# Mutating a minibinder against a bacterial luciferase-like protein

The target is a bacterial luciferase-like domain-containing protein, and the sequence shown may be one domain of it. Its site combines a largely hydrophobic patch on beta strands with surrounding loops and helices that carry several arginines and histidines.

Target sequence: MQFGIFDHLDNDHLPVGAFYEERLRLLELYDRAGFYCWHVAEHHATALGMAPSPNLFLAAASQRTKRLRFGPMVYALPLYHPLRLAEEIAMLDQLSGGRLDMGFGRGSSPVEIEYFGVPAQETEAIYRRNLPRVLEALASGRMHVPELDEQYRDIDLRVLSLQKPHPPVWYGVHTEASAERAARNGWTILNLDVKADVQACNRIFREVWAREQAGKPLPLMGLGRFVVVAETDEQALATARRAYLRWHDGFTFLFRKLGRSMNHARPPTWDGLVEQGRGIAGSPATVQAYLAEELQATASNYCVLQPAFGDQSFEEISRTIGLFQAEIMPHLRTLATVPASA

Starting minibinder, 94 residues: MFLNDKEYEDYKKEVIDNAFGDGDFSKYNIQSELGAPDDDEEFLQLQKAYYKYFLDMVEKNKKLTDDQKERLIKLLNKKYKEFLKEFFKRVAEK

Co-folded model of the target and the binder:
């Protein structure tokens, strides 16, 4: 069993510079606590947008941490020039000593895509064109751009990634189709959906992997949940109920600002989120029992926490991580599903 | 205890908003913490999964009367049919 962190890097309660320092201190804590990877979202023009360039924040993170892996989950690929992105990935991988894990997607919000002048309906085509272009350039050291004038079509990269053929590719899974796609491509996965859907996706992923990736060990198959740990259930619930309102406000902000309703919005309260099966707050015993059931039911081998959200203090987040490391992580490590190569 | 009329209307609004948003399927109002679905096929699967999830949740809700369940399930079914009509219209126009 491996353990990870998912973080939106959301802030509307601290001066921005102080927030960045606080988050970098949390990354040092995750590194010492033995977490595998810190996954960060990319957002723009919202409280969740404190890493509008994930690579800039991760460059700072790389100099504050020693063993912790990290990466975007996911790059909003249509917002990037593919050459610029390949260059930044190569630099970040070198600066981190090969600790970059990189996720790619169409972007999380059509509003944010539109702010960049990219029509939301074009994002699929851009993603399909540019993803292989970035990966092939990193692997070969050369980007081919057939749209340019003939003399500019072949571009040699001066900085290459440390990891070969490129940093590991991660994929956000929402459906059986996306699980199948990830397995065919040999990608590592994270899924934040409800237990039954994750179980179905993981079954398909294992089946397709066994067929298409024969002879390769299963990668990490991540299950993500909002998690708050305190000494008592009541303390943890009080923290989660307060902090989730701020996170949810940031999550829905751009749609509300433009008078648009969001499909698949999360419930507006912590209690609704728990009822939906997307989070847990409690004592170490309560959280351990919840996560053990979820990991076993879904046959997941990578337990991902979303512990840092809303207006939580450094102390409140550190309490979650300290209690998790000391009283939960040892019990979850004994579950019989961890791949040897994770 | 069953929901009163106001509590039922609030619950109904929450369910419909979470499942379908404002019902304007002419634009993908795509929501995901891990990024939008990659293509139209994945979007259809995700919308179907949410629709089925909320149908099951409503059916199992012990705070709803049989009449409240029936009315909300009928509304969910109507909204899903409207989604399918708009979705396939848009796919055909590509």
């Amino acid at each position: 069993m491996q353990f990870g962190i998912f973080d939106h890097l959301d802030n509307d309660h601290l001066p921005v510079g102080a927030f960045y320092e606080e988050r970098l201190r949390l990354l040092e804590l995750y590194d010492r606590a033995g977490f595998y990877c810190w996954h960060v979202a990319e957002h723009h023009a919202t409280a969740l947008g404190m890493a509008p360039s994930p690579n800039l924040f991760l460059a700072a993170a790389s100099q504050r941490t020693k063993r912790l892996r990290f990466g975007p989950m996911v790059y909003a690929l249509p917002l990037y020039h593919p050459l610029r992105l390949a260059e930044e990935i190569a630099m970040l991988d070198q600066l981190s000593g090969g600790r970059l894990d990189m996720g790619f997607g169409r972007g999380s919000s059509p509003v944010e895509i539109e702010y960049f002048g990219v029509p939301a309906q074009e994002t699929e085509a851009i993603y399909r064109r540019n993803l292989p272009r970035v990966l092939e350039a990193l692997a070969s050291g050369r980007m081919h751009v057939p749209e340019l004038d003939e003399q500019y079509r072949d571009i040699d990269l001066r900085v290459l990634s440390l990891q070969k053929p490129h940093p590991p590719v991660w994929y956000g899974v929402h459906t059986e189709a996306s699980a199948e796609r990830a397995a065919r491509n040999g990608w590592t996965i994270l899924n934040l959906d409800v237990k039954a859907d994750v179980q179905a996706c993981n079954r398909i992923f294992r089946e397709v992997w066994a067929r298409e990736q024969a002879g390769k060990p299963l990668p990490l198959m991540g299950l993500g949940r909002f998690v708050v740990v305190a000494e008592t259930d009541e303390q943890a619930l009080a923290t989660a109920r307060r902090a989730y309102l701020r996170w949810h406000d940031g999550f829905t902000f751009l749609f509300r600002k433009l008078g648009r309703s969001m499909n698949h919005a999360r419930p507006p309260t912590w209690d609704g989120l728990v009822e939906q099966g997307r989070g847990i707050a409690g004592s170490p015993a309560t959280v351990q029992a919840y996560l053990a059931e979820e990991l076993q039911a879904t046959a997941s081998n990578y337990c991902v926490l979303q512990p840092a959200f809303g207006d939580q203090s450094f102390e409140e987040i550190s309490r979650t991580i300290g209690l998790f490391q000391a009283e939960i992580m040892p019990h979850l490590r004994t579950l019989a599903t961890v791949p040897a190569s994770a | 205890m069953f929901l009163n009329d106001k509590e039922y209307e609030d619950y109904k609004k929450e369910v419909i908003d979470n499942a379908f948003g404002d019902g304007d399927f002419s634009k993908y109002n795509i929501q995901s913490e891990l990024g939008a679905p990659d293509d139209d096929e994945e979007f259809l699967q995700l919308q179907k999964a949410y629709y089925k999830y909320f149908l099951d949740m409503v059916e199992k809700n012990k705070k709803l009367t049989d009449d409240q369940k029936e009315r909300l399930i009928k509304l969910l079914n109507k909204k899903y049919k409207e989604f399918l009509k708009e979705f396939f219209k848009r796919v055909a126009e590509k």

All structures here are modeled, and each verdict on binding is a prediction drawn from them, not a measurement.

The binder meets the site mainly through its second helix and the long loop before it. Each round makes one mutation in the current lead, the best design up to that point.

## Polar contacts of the long loop

Round 1 makes D38→E in the starting design and is expected to enhance affinity. In the binder's loop, D38 forms a salt bridge with target R181, hydrogen-bonds to target Y171 and rests against target Y127. E38 keeps these contacts and adds a salt bridge with target R128, while binder Y28 comes to lie against target R106. The extra methylene probably lets one carboxylate reach both arginines. The E38 design becomes the current lead.

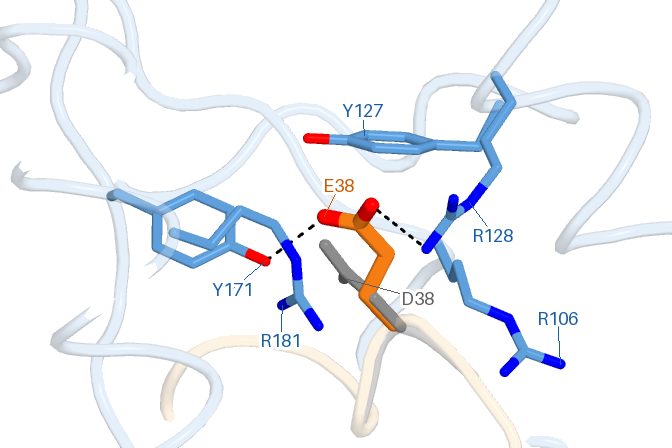
D38→E with target R106, Y127, R128, Y171 and R181, showing the old side chain in gray, the new one in orange and target residues in blue. Throughout, dashed lines are the polar contacts of just the one model drawn; the text goes by what most predictions agree on, which may be fewer bonds.

Round 2, N29→D, leaves predicted affinity about the same. Binder N29, earlier in the loop, hydrogen-bonds to target R260. D29 turns this into a salt bridge and touches target F255, but binder N18 loses its hydrogen bond to the backbone of target A265, and binder Y28 leaves target R106. These changes may cancel out. The current lead keeps N29.

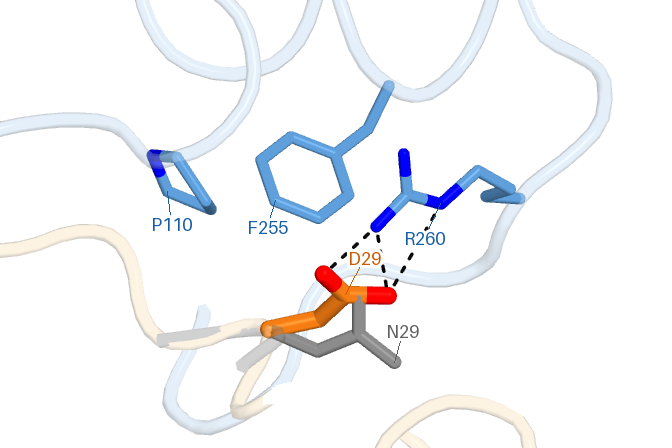
N29→D with target P110, F255 and R260.

## Helix 2 beside target T175

Round 3 tries Q45→Y, and the result is a large predicted loss. Binder Q45 lies against target T175 and A177, hydrogen-bonding to the former and to the backbone of the latter. With tyrosine, the binder cannot be placed reliably, so there are no new contacts to read. A bulky, rigid ring may be a poor fit where a flexible amide sits.

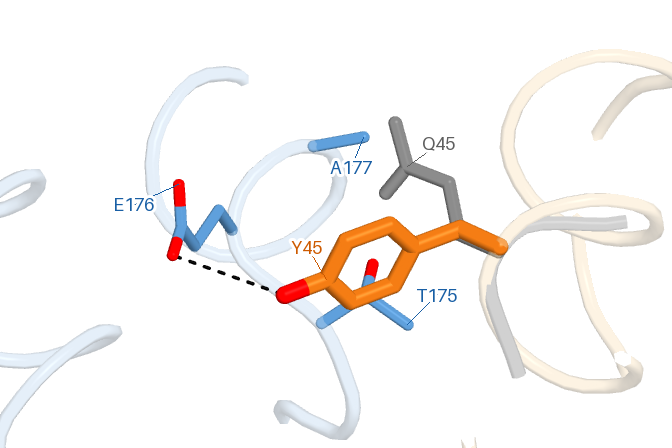
Q45→Y with target T175, E176 and A177.

In round 4, Q45→H is expected to reduce affinity sharply. Histidine still touches target T175 but makes neither of glutamine's hydrogen bonds. The binder's loop shifts too: its Q31 loses hydrogen bonds to target S109 and the backbone of target F251, though its E38 gains one to target Y127. The ring apparently cannot put its polar atoms where the amide does.

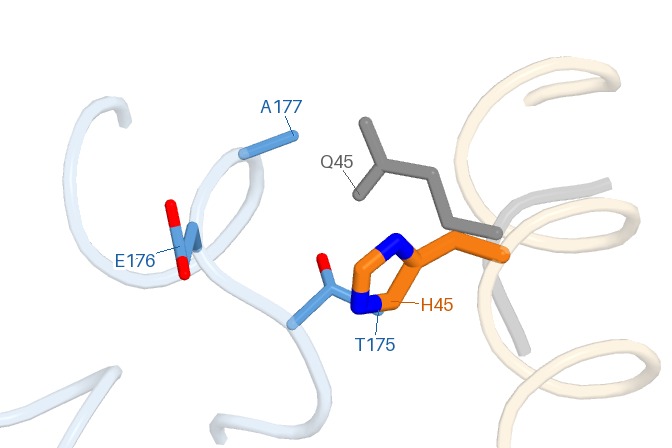
Q45→H beside target T175, E176 and A177.

Round 5, Q45→N, gives a predicted loss, smaller than with either ring. Asparagine keeps the amide on a chain one carbon shorter, and it only grazes target T175, with both hydrogen bonds gone. Together, the three variants suggest that this position depends on glutamine's reach and slender shape. Q45 stays.

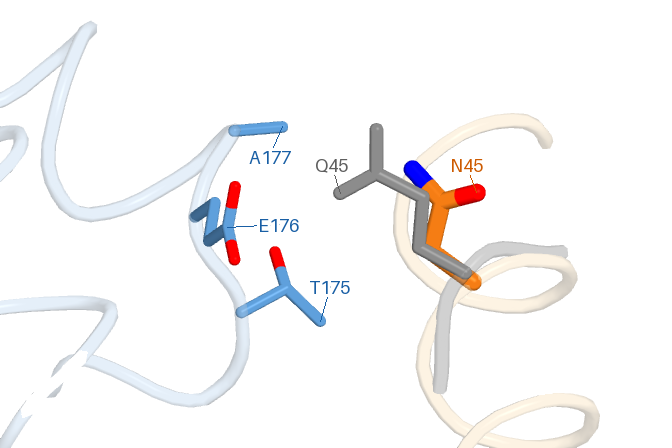
Q45→N near target T175, E176 and A177.

## The end of the loop and the middle of helix 2

Round 6 introduces D39→W, which is expected to reduce affinity greatly. Binder D39, at the end of the loop, forms salt bridges with target R128 and R181, although it also sits near the like charge of target E124. The tryptophan variant yields no dependable model of the complex. Losing both salt bridges and adding bulk plausibly outweighs any relief from repulsion, and D39 is retained.

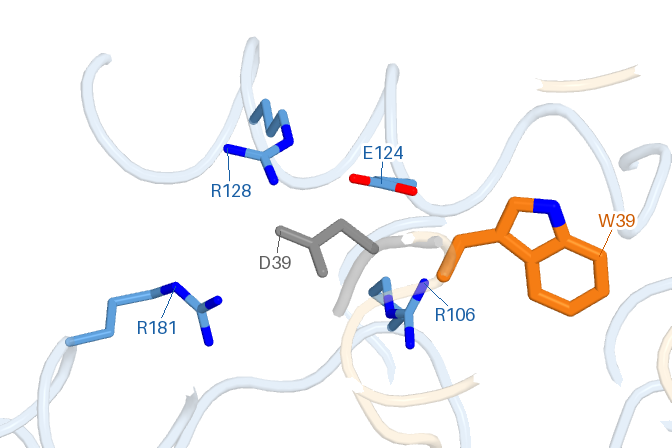
D39→W with target R106, E124, R128 and R181.

Y50→T, in round 7, brings a predicted loss. From helix 2, binder Y50 leans on target H264 and hydrogen-bonds to target R266. Threonine stays against H264 and even hydrogen-bonds to it, but the link to R266 disappears, as does the bond from binder N18 to target A265. The short side chain seems unable to replace tyrosine's reach and surface, so Y50 remains.

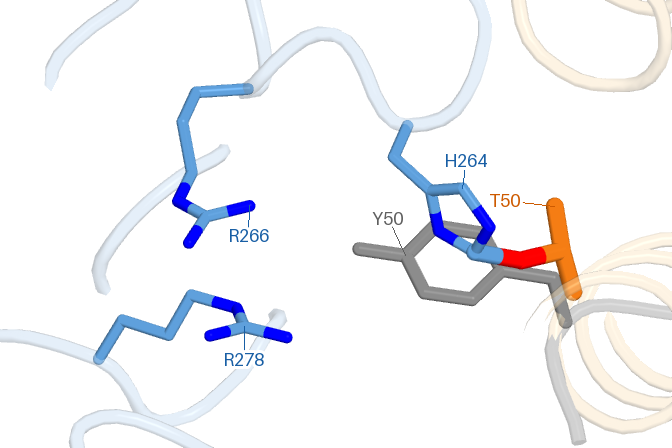
Y50→T with target H264, R266 and R278.

## The loop along the target's strands and R106

Round 8 tests L34→M, with essentially no change in predicted affinity. Binder L34 nestles among target F6, G172, L190, N191 and L192. Methionine keeps most of these neighbors, exchanging N191 for target M73. This patch appears to accept another hydrophobic side chain of similar size. The current lead keeps leucine.

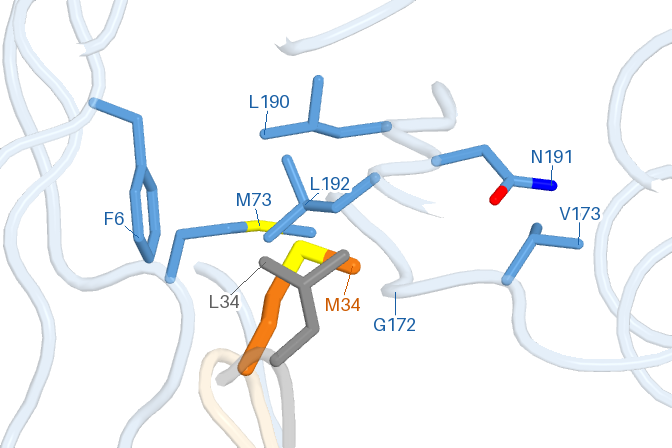
L34→M among target F6, M73, G172, L190, N191 and L192.

Round 9, Y28→N, is predicted to be about neutral. Binder Y28 lies against target R106, whereas asparagine only brushes target P110. Elsewhere, binder Q31 gains a backbone hydrogen bond with target N263, and binder I30 loses contact with target H264. Either the aromatic contact contributes little or the rearrangement makes up for it. The mutation is not carried forward.

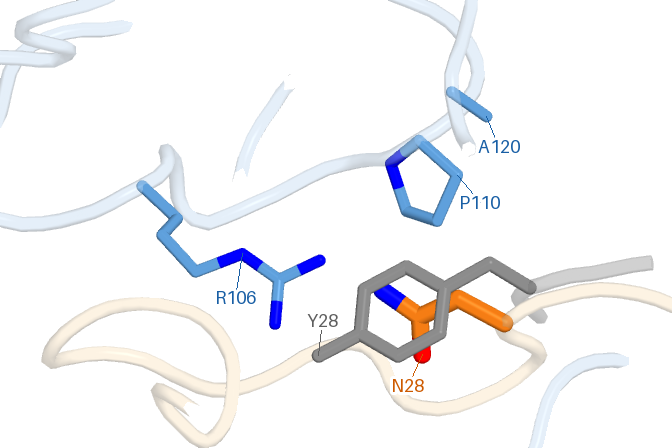
Y28→N with target R106, P110 and A120.

In round 10, P37→D produces a large predicted loss. Binder P37 hydrogen-bonds to target R106 through its backbone. The aspartate variant has no trustworthy bound arrangement, so its contacts cannot explain the result.

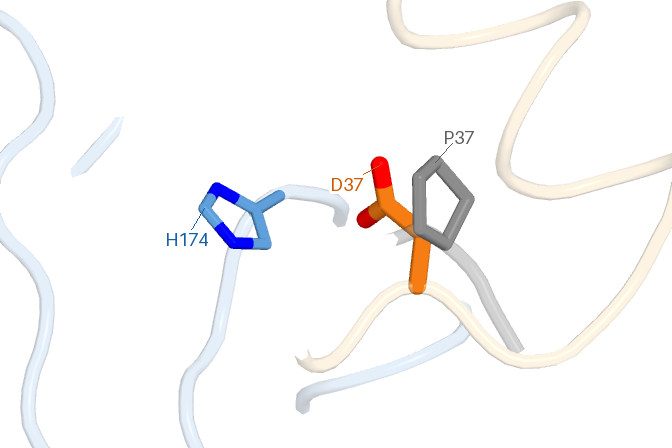
P37→D with target H174.

Round 11 makes P37→R, which is also expected to reduce affinity severely. Again the binder's placement is too uncertain to show what becomes of the bond to target R106. Since opposite charges fare alike, the likelier cause is the loss of proline, whose ring may hold the loop in shape just ahead of binder E38 and D39. P37 stays.

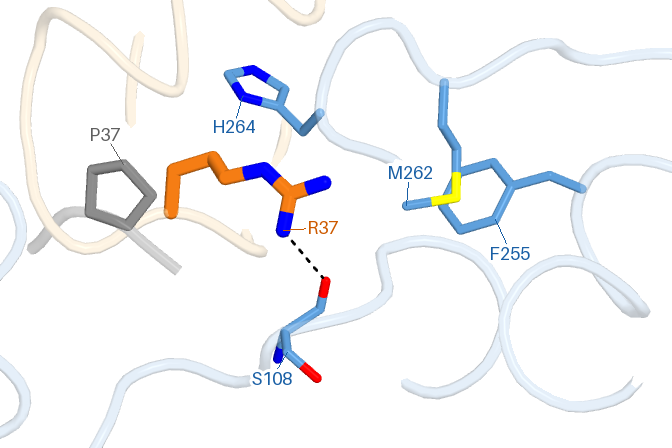
P37→R with target S108, F255, M262 and H264.

Round 12, L34→Q, comes out as a predicted loss. Glutamine hydrogen-bonds to target D193 and the backbone of target V173, but gives up leucine's contacts with target F6 and L190. Binder E33 also parts from target F251. Given that methionine is tolerated, the new hydrogen bonds probably fail to repay the cost of putting an amide in nonpolar surroundings. L34 is kept.

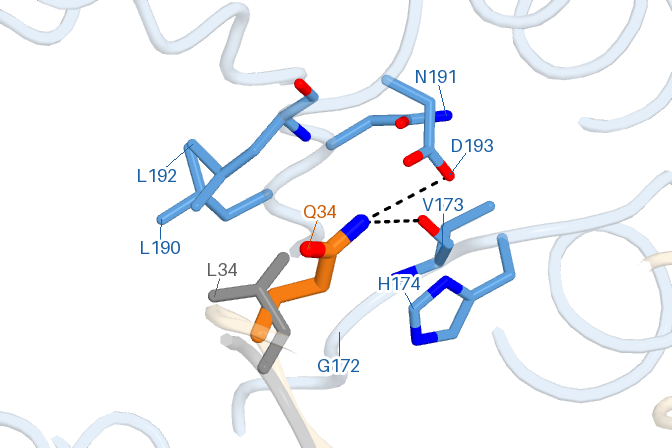
L34→Q among target G172, V173, H174, L190, L192 and D193.

Round 13 tries A36→G and yields a predicted gain. Binder A36 shares a backbone hydrogen bond with target G107, while glycine makes only faint contact with target G107, S108 and H174. New hydrogen bonds appear elsewhere, from binder Y28, Q31 and E33 to target E124, N263 and H8 respectively, although those to the backbones of target A265 and F251 are lost. Glycine's own contacts do not explain the gain, but its flexibility may let the rest of the loop settle better. G36 joins E38 in the current lead.

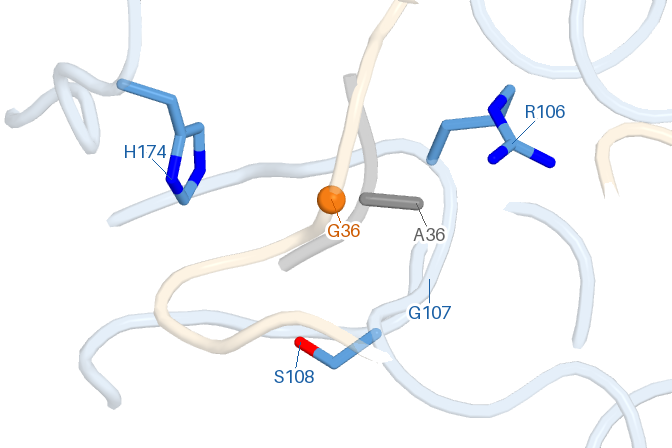
A36→G with target R106, G107, S108 and H174.

## The first turns of helix 2

In round 14, L46→F is expected to reduce affinity. Binder L46 only skims target H174 and T175, and phenylalanine presses against both, as well as target H264. Binder E38 and E42 gain hydrogen bonds, but binder Y28 loses its bond to target E124 and binder E41 moves off target A177. The contacts give no clear explanation, though the larger ring may crowd the interface. L46 remains.

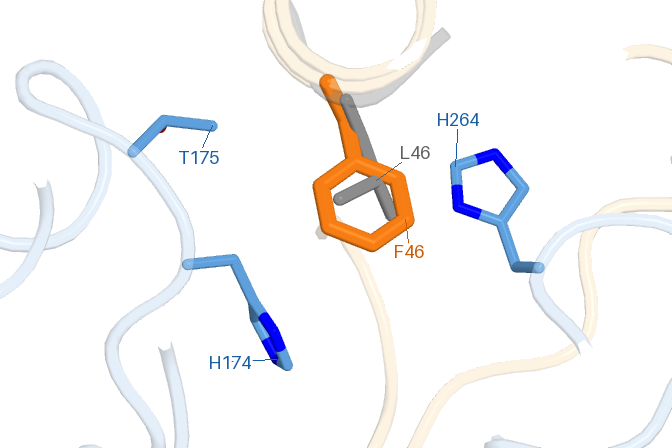
L46→F with target H174, T175 and H264.

Round 15, E42→D, is expected to enhance affinity. Binder E42 rests on target T175, hydrogen-bonds to target S178 and forms a salt bridge with target R181. Aspartate keeps the salt bridge and hydrogen-bonds to T175 instead of S178, while binder Q45 gives up its own bond to T175. The shorter acid may hold the same charge pairing with less freedom to lose on binding. D42 is carried into the current lead.

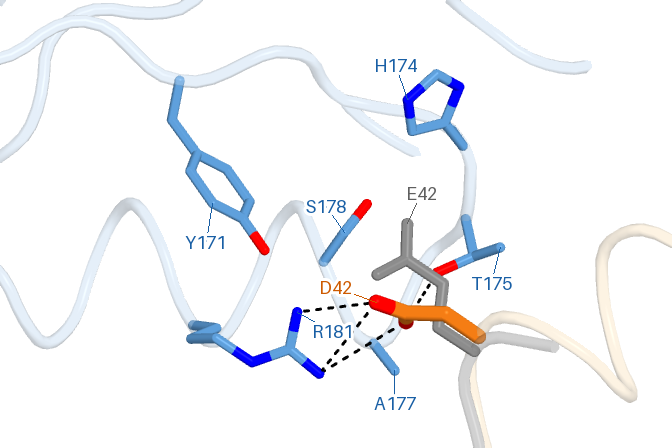
E42→D with target Y171, H174, T175, A177, S178 and R181.

## The whole interface

The best design overall combines A36→G, D38→E and E42→D. It shows a large predicted gain over the start, and its interface is modeled with confidence.

Final sequence: MFLNDKEYEDYKKEVIDNAFGDGDFSKYNIQSELGGPEDDEDFLQLQKAYYKYFLDMVEKNKKLTDDQKERLIKLLNKKYKEFLKEFFKRVAEK

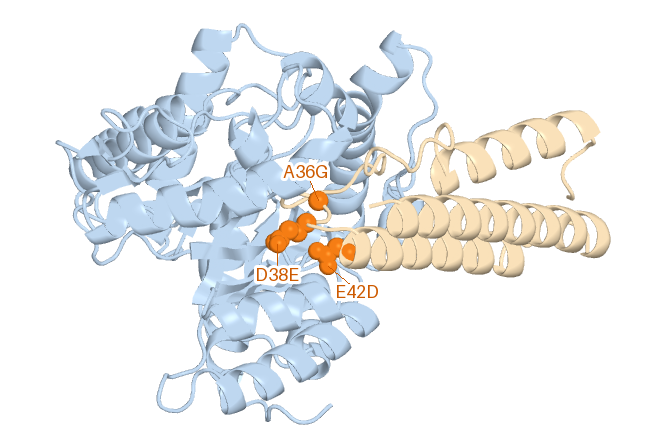
The final complex, with the target in pale blue, the binder in pale orange and the side chains that differ from the start as orange spheres.

The predictions favor a cluster of binder acids facing target R128 and R181, each with a suitable length: glutamate at 38 and aspartate at 39 to reach both arginines, and aspartate at 42 to engage R181 and target T175. Just before this cluster, they favor a flexible glycine at 36 followed by proline at 37. Binder position 34 calls for a hydrophobic side chain, leucine or methionine, against target F6, L190 and L192.

On the binder's helix 2, the models prefer tyrosine to threonine at 50, beside target H264, and leucine to phenylalanine at 46. Glutamine is the preferred residue among those tried at 45. It ends up touching target T175 without its earlier hydrogen bonds, so its shape may matter as much as its amide. Binder positions 28 and 29 each tolerate the one alternative tried.

The predictions argue against rings or a shorter amide at 45, either charge in place of P37, tryptophan in place of D39, and a polar side chain at 34, even one that adds hydrogen bonds.